# Side-chain swaps in a minibinder against a DUF4291 domain-containing protein

Target, a DUF4291 domain-containing protein: MNTPPVPPRHRIRALHTTTTVTVYQAYRPAIGLPAARDGRFPAAWKRDRMTWIKPSFLWMMYRCGWGTKEGQEVVLAVEIERAGLEWALANAELSHYVRGVHPDQASWQRSLRTAPARVQWDPERDLDLNPLPYRSLQLGLSGEASRRYADEWTVSVRDVTPLAREVHAAVRAGDRERAAALLPVETPLDLAAPGIYRPDPPPNSHTSIANSPSAVAPADR

Starting binder, 65 residues: MKIDRKSKGLTKKEVRKKIKELHEIVATSEDPELIEQAIDLINDVFFDNEWKFDLTEDDFYGFAD

Co-folded model of the target and the binder:
Amino acid sequence: MNTPPVPPRHRIRALHTTTTVTVYQAYRPAIGLPAARDGRFPAAWKRDRMTWIKPSFLWMMYRCGWGTKEGQEVVLAVEIERAGLEWALANAELSHYVRGVHPDQASWQRSLRTAPARVQWDPERDLDLNPLPYRSLQLGLSGEASRRYADEWTVSVRDVTPLAREVHAAVRAGDRERAAALLPVETPLDLAAPGIYRPDPPPNSHTSIANSPSAVAPADR
Amino acid sequence: MKIDRKSKGLTKKEVRKKIKELHEIVATSEDPELIEQAIDLINDVFFDNEWKFDLTEDDFYGFAD
């Protein structure tokens, strides 16, 4: 009996076009509703504060509880320029110290403090929000990257809270075919930026970047 | 060692202490499953409390005092 091919453990999957990538965040209504209405983050969104984005809709649903968690009631689909995402990945550091990758913890901390972005590889989630054996990107953006995300890279902002609620209702009803049909179509994204993002390193639990949730931060008000 | 999985009902000081303890596990453990559990719990503890306590990047990485 042949073992089916193992899915790539560290591959970005996203709803995307040739020039844009959709990422998700969830915010309180005071931030999320104006952002969706105006197509850009409001003045109250703190541009110099770290923010986390993720291209996986279901990973965002795990983090925000389908939009039920306080501070995460408005789920946004933020379409960003692909070149911005590529720049962030090319200049990113790993979000956690990894023995065997970093020389020591102090070296990792120094790199982390200067890097404009952080890469984490969290478990992808299925419709029941159970972890899958392959990873989903969580990208932290700080300083220059956070500002550029909001003011330079953002192409459109959509309120997808109704979608989150509709998928959740279909899951609760046991209508898995309808729930799956509602999901954004997320396909592999092969980026030109070679930085810290690499296709599938050799399997090793210490080299795997484990879970980091979406960057849904109340401080992004 | 067993990880206390409580992520809600914590004070800000308890959140900071717990995140630091979990990062110590990530840095020192040789058990890959324990490392992944610790990382998962860092995320839950931070993001379940971020809004309430206005937590920052330093809190996420266990650098805040």

The site on the target combined many positive charges with exposed hydrophobic side chains. The binder met it mainly with helix 2, helix 3 and the adjoining loops. Acidic binder residues paired with target R9, R49, R63, K69, R118 and R135, while aromatic ones lay against target residues including W52 and L112.

Each reported effect, like each structure, rested on computer prediction rather than measurement. Every design was made from the running best, initially the starting binder, and compared with it.

## 1. D40->E

Binder D40, in helix 2, only grazed target P123. The D40->E variant was predicted to be affinity-enhancing and became the running best. The binder shifted, and E40 formed a hydrogen bond to target Y62 and a salt bridge with target R125. Binder N43 also gained a hydrogen bond to target Q138. The extra methylene probably let the same charge reach partners beyond the range of aspartate.

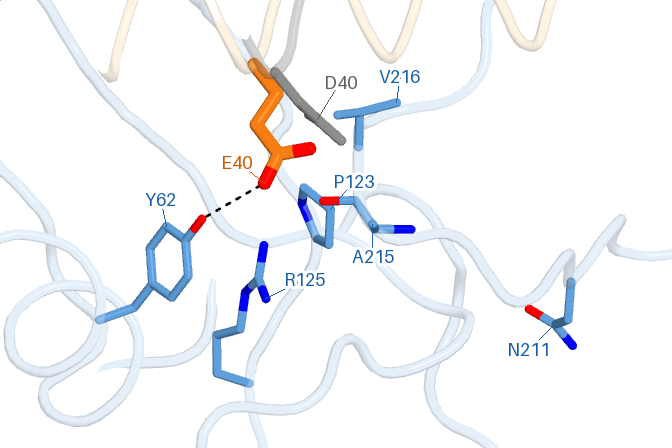
D40->E near target Y62, P123 and R125, with the old side chain gray, the new one orange and target residues blue. These views use one predicted model apiece and draw its polar contacts as dashes; the text counts only contacts that most of the models share.

## 2. D58->V and F63->L

Binder D58, in helix 3, brushed target R113, and F63, in the terminal loop, rested on target Q109, L112 and R113. Relative to the running best, the swaps gave an equivalent binder in the prediction and were not kept. Neither new residue held a steady target contact, and binder N43 lost its bond to target Q138. The original contacts apparently contributed little.

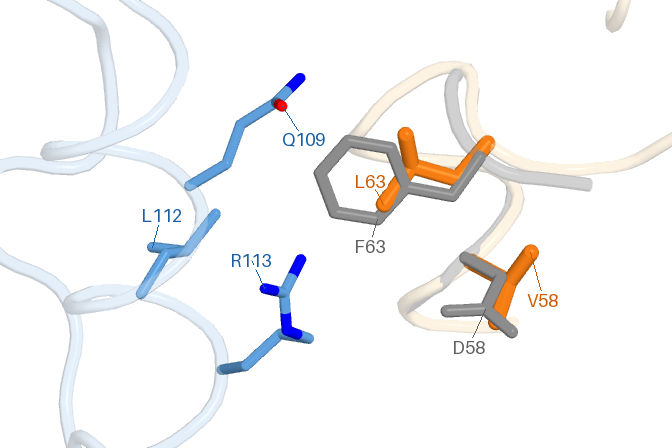
F63->L and D58->V with target Q109, L112 and R113.

## 3. Q37->V and D54->Y

Binder Q37, in helix 2, lightly touched target V216. Binder D54, in the loop before helix 3, formed salt bridges with target K46 and R49 and a backbone hydrogen bond to the latter. The predicted binding verdict was strongly unfavorable, and the pair was dropped. The binder could not be placed with confidence, so no contacts explained the loss, and neither swap could be singled out.

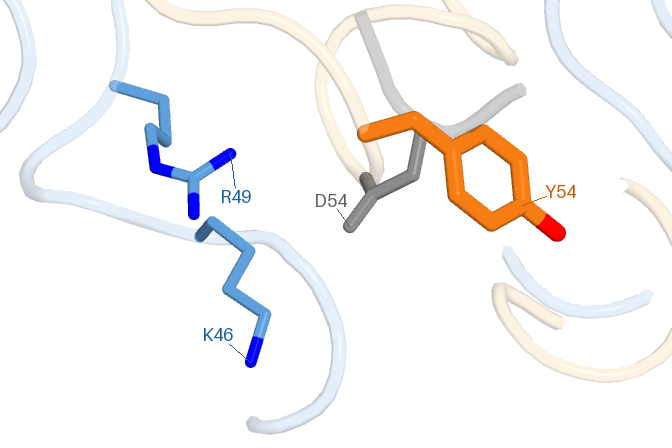
D54->Y with target K46 and R49.

## 4. F60->T

Binder F60, in helix 3, lay against W52 on a target strand. With F60->T, predicted binding moved sharply downward, and phenylalanine stayed. No reliable pose emerged. Because this swap came alone, it suggested that target W52 needed a large hydrophobic partner, a role that small, polar threonine could not fill.

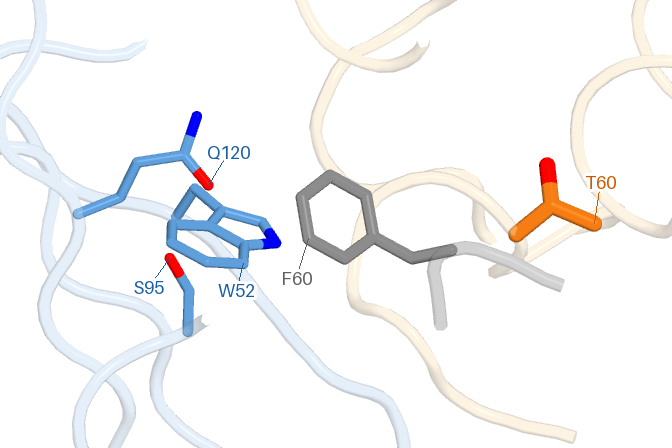
F60->T with target W52, S95 and Q120.

## 5. D48->E and E57->Q

Binder D48, in helix 2, paired with target K69. Binder E57, in helix 3, lay on target M50, formed a salt bridge with target R118 and hydrogen-bonded to target S142. Together the swaps hurt predicted binding and were discarded. In a shifted pose, E48 kept its salt bridge, whereas Q57 retained only target M50 and S142. The lost charge pair with target R118 was a plausible cause, although neither swap was tested alone.

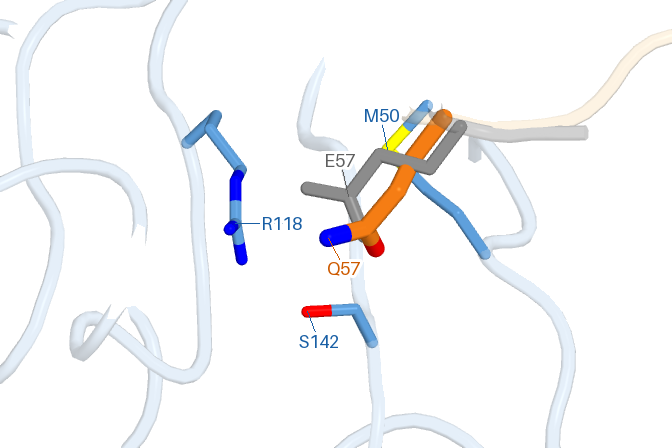
E57->Q with target M50, R118 and S142.

## 6. I35->L

Binder I35, in helix 2, had no lasting contact with the target. The I35->L variant was predicted to be affinity-preserving and was not carried forward. Leucine made no lasting contact either, consistent with a mild change outside the interface.

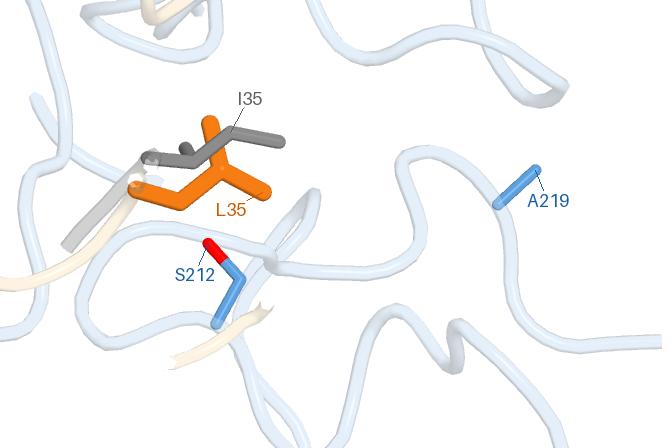
I35->L with target S212 and A219.

## 7. D44->W and L55->Y

Binder D44, in helix 2, formed a salt bridge with target R63, and the backbone of binder loop residue L55 hydrogen-bonded to target R49. Relative to the running best, the swaps were predicted to make a far poorer binder and were rejected. The bound position was uncertain. Replacing a small acid with a bulky indole beside an arginine may have been costly, but L55->Y could also have been responsible.

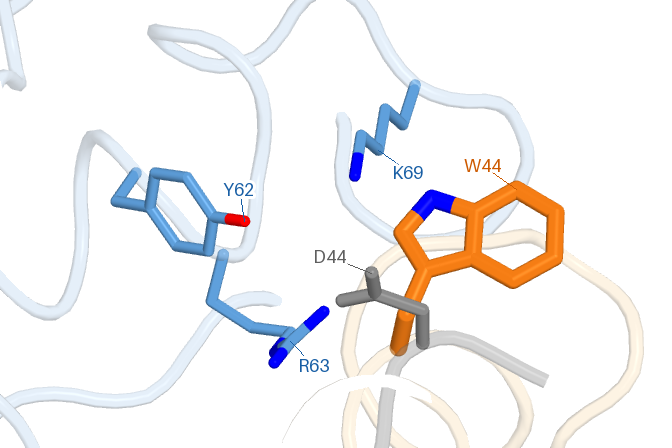
D44->W, laid onto the earlier design's pose, with target Y62, R63 and K69.

## 8. N43->L

Binder N43, in helix 2, hydrogen-bonded to target strand residues Q120 and Q138. For N43->L, the computed binding verdict was unfavorable, and asparagine stayed. Leucine nestled against target W52, R63 and Q120, while binder F47 lost its contact with target R63. New packing here and elsewhere apparently did not repay the loss of the hydrogen bonds.

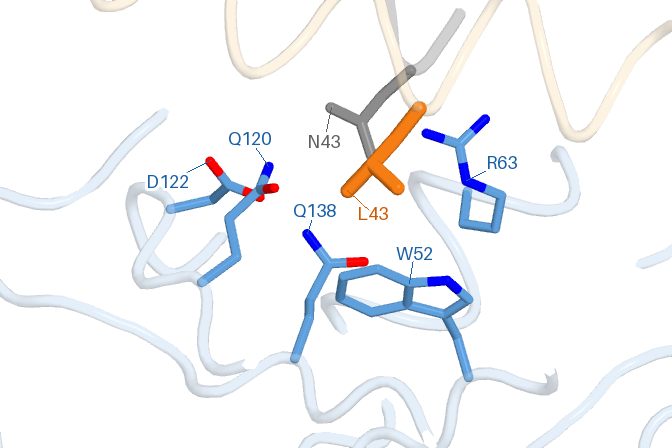
N43->L with target W52, R63, Q120, D122 and Q138.

## 9. D54->E

Binder D54 held target K46 and R49 through salt bridges. With D54->E, predicted binding moved in neither direction, and the running best stood. The pose shifted, leaving E54 only marginally in touch with target R49, which now paired with binder E50. That neighboring acid may have compensated, or the original bridges may have mattered little.

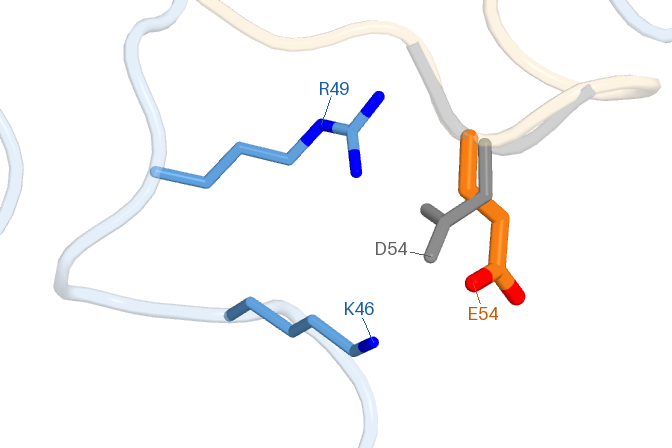
D54->E with target K46 and R49.

## 10. Q37->K

Binder Q37 made only glancing contact with target V216. Q37->K neither helped nor hurt modelled binding and was not kept. Lysine found no steady partner on the target, the pose shifted, and binder N43 lost its bond to target Q138. The added positive charge was probably tolerated because it lay at the edge of the basic site.

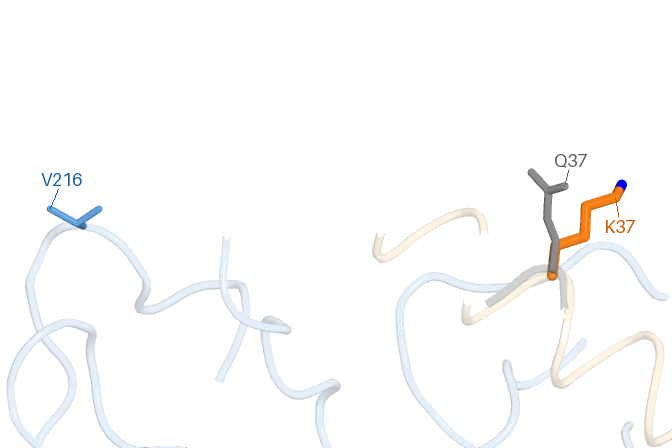
Q37->K with target V216.

## 11. F63->L

Binder F63, which lay across target Q109, L112 and R113, was this time swapped alone. The F63->L variant was computed to be affinity-preserving and was set aside. Leucine merely skimmed target R113. As in design 2, the ring near the binder's end appeared dispensable despite its contacts.

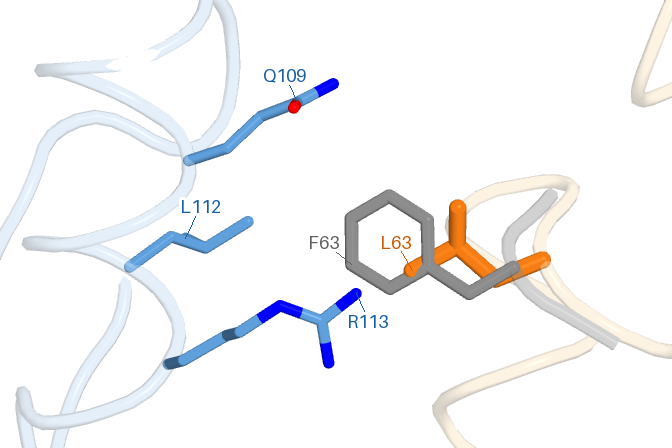
F63->L with target Q109, L112 and R113.

## 12. Q37->E and F47->Y

Binder Q37 brushed target V216, and binder F47, also in helix 2, sat against target W52 and R63. Relative to the running best, the pair made a poorer binder in the prediction and was dropped. E37 had no steady target contact, and Y47 kept the partners of phenylalanine, so the contacts did not explain the decline. An awkwardly buried hydroxyl was one possibility, but F47->Y was not isolated.

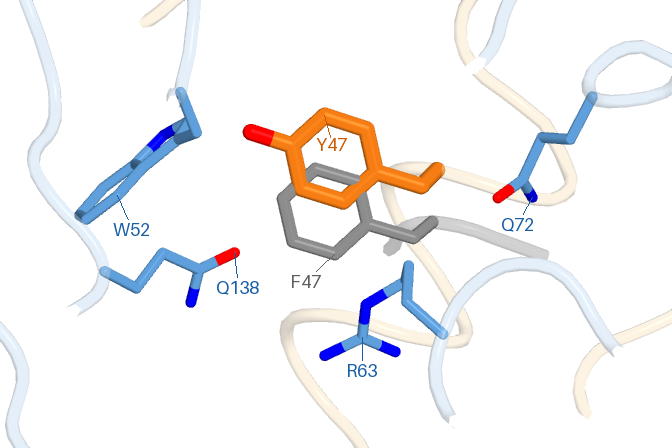
F47->Y with target W52, R63, Q72 and Q138.

## 13. V26->Q and Y61->L

Binder V26, in helix 1, touched target H96. Binder Y61, in helix 3, hydrogen-bonded to target S95 and lay against target S95, W108, L112 and R118. The predicted binding verdict was neutral, and neither swap was retained. L61 kept only target W108 and L112, while Q26 kept target H96 and added a hydrogen bond to the backbone of target Y97. Either hydrophobic contact sufficed at binder position 61, or gains elsewhere offset a loss.

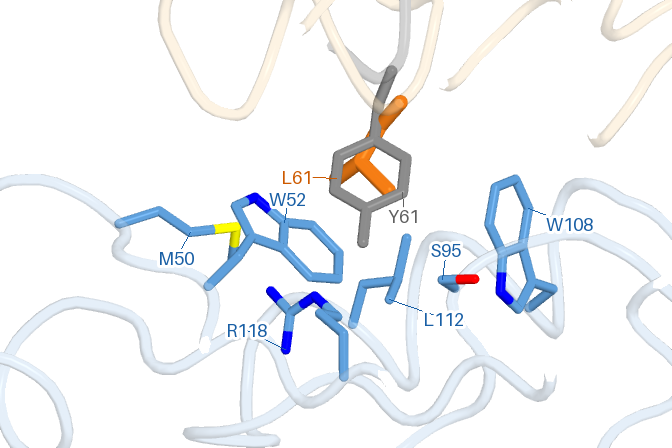
Y61->L with target S95, W108, L112 and R118.

## 14. E40->D and D54->M

Binder E40 engaged target Y62 and R125, and binder D54 paired with target K46 and R49. With both swapped, expected binding moved downward, and the running best stood. The pose shifted, and M54 held no steady target contact. D40 paired with target R135 but sat near the like charge of target D122. Undoing the swap from design 1 could have accounted for the decline, leaving the share of D54->M unknown.

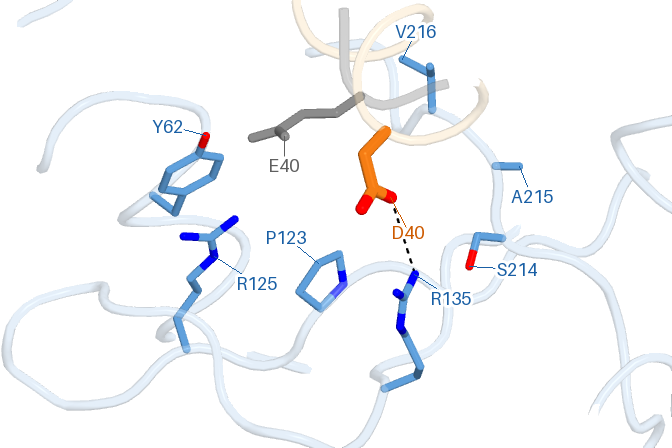
E40->D with target Y62, P123, R125 and R135.

## 15. A27->P

Binder A27, in helix 1, just reached target Y97 and Q105. A27->P neither helped nor hurt predicted binding and was not adopted. Proline pressed against both residues and made a backbone hydrogen bond to target R99. However, binder V26 left target H96 and binder Y61 left target R118, so gains and losses may have cancelled.

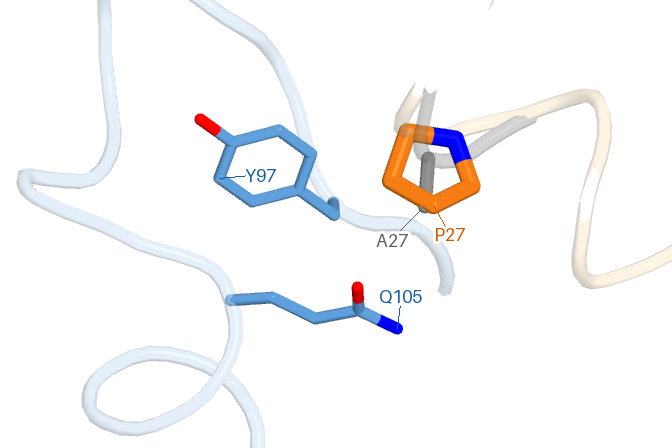
A27->P with target Y97 and Q105.

## 16. L41->A and F46->Y

Binder L41 and F46, both in helix 2, had no steady contact with the target. The double variant was predicted to be affinity-enhancing and became the running best, with E40 retained. A41 still had no target partner, Y46 grazed target M50, and binder F60 gained packing against that methionine, while binder Y61 lost target R118. These small changes did not clearly explain the gain. The helices may have settled differently, and neither swap could be credited alone.

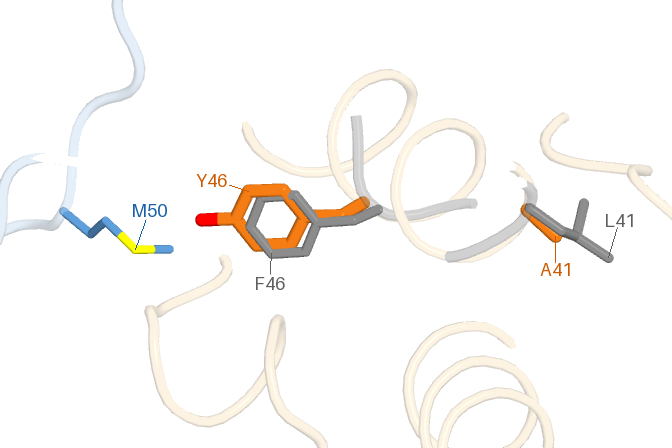
F46->Y and L41->A with target M50.

## 17. N43->D

Binder N43 still hydrogen-bonded to target Q120 and Q138. Relative to the running best, N43->D was predicted to give an equivalent binder and was not kept. Aspartate preserved those bonds and added a salt bridge with target R63, perhaps offset by repulsion from nearby target D122. Together with design 8, this suggested that hydrogen bonding mattered more than charge here.

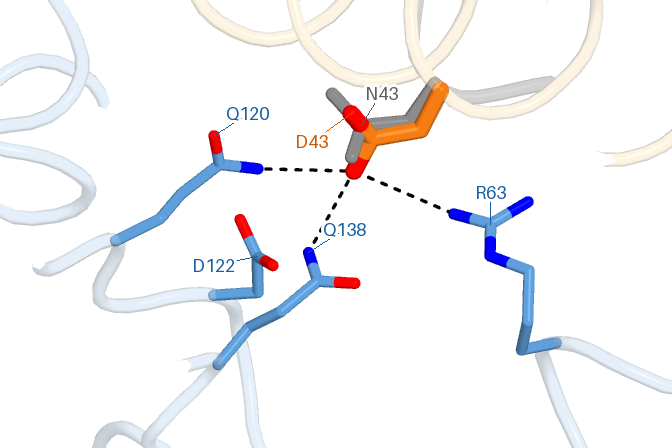
N43->D with target R63, Q120, D122 and Q138.

## 18. H23->S and D48->V

Binder H23, in helix 1, had no regular target partner, whereas binder D48 lay against target K69 and formed a salt bridge with it. The computed binding verdict was unfavorable, and the pair was discarded. S23 also lacked a target partner, and V48 only brushed target E70 and Q72. The lost salt bridge was the likelier cause, although an effect of serine on helix 1 could not be excluded.

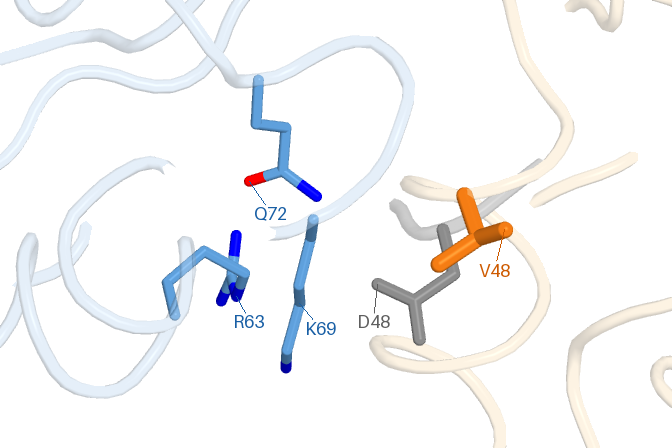
D48->V with target R63, K69 and Q72.

## The overall best and what the predictions favored

Design 16 was the overall best, carrying D40->E, L41->A and F46->Y. It was predicted to bind far better than the starting binder, and its interface was modelled with confidence.

Final binder: MKIDRKSKGLTKKEVRKKIKELHEIVATSEDPELIEQAIEAINDVYFDNEWKFDLTEDDFYGFAD

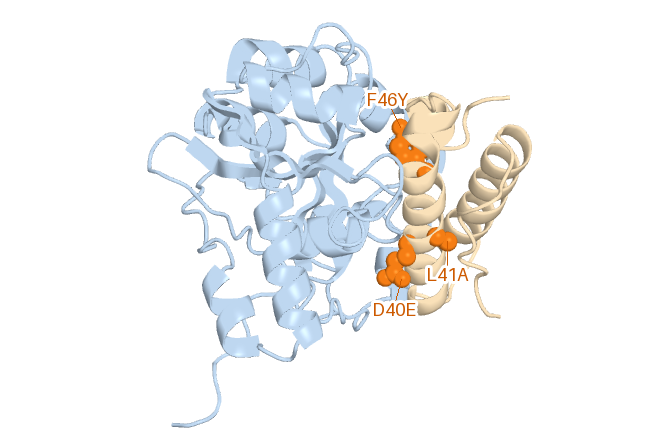
The whole final complex, with the target pale blue, the binder pale orange and side chains that differ from the start as orange spheres.

The predictions favored a binder that covered target W52 and M50 with hydrophobic rings and met the surrounding basic residues with acids. The clearest case was binder position 60, where phenylalanine far outperformed threonine. Binder F47 shared target W52 and also appeared worth keeping, on the weaker evidence of a paired swap. Binder position 43 favored asparagine or aspartate, able to hydrogen-bond to target Q120 and Q138, over leucine.

Among the binder's acids, glutamate was favored over aspartate at position 40, although its bonds to target Y62 and R125 were not among the main contacts of the final complex. Binder D44, D48 and E57 paired with target R63, K69 and R118, respectively. Every design that removed one of these charges had lower predicted binding, always alongside a second swap. Binder position 54 accepted either acid, and A41 and Y46 were favored as a pair.

Binder positions 27, 35, 37 and 63 each tolerated a lone swap without predicted gain, and positions 26, 58 and 61 did so within pairs. Overall, the predictions argued against a small polar residue at binder position 60, against trading hydrogen bonds for hydrophobic packing at position 43 and, more tentatively, against neutral or bulky replacements for the acids facing the target's lysines and arginines.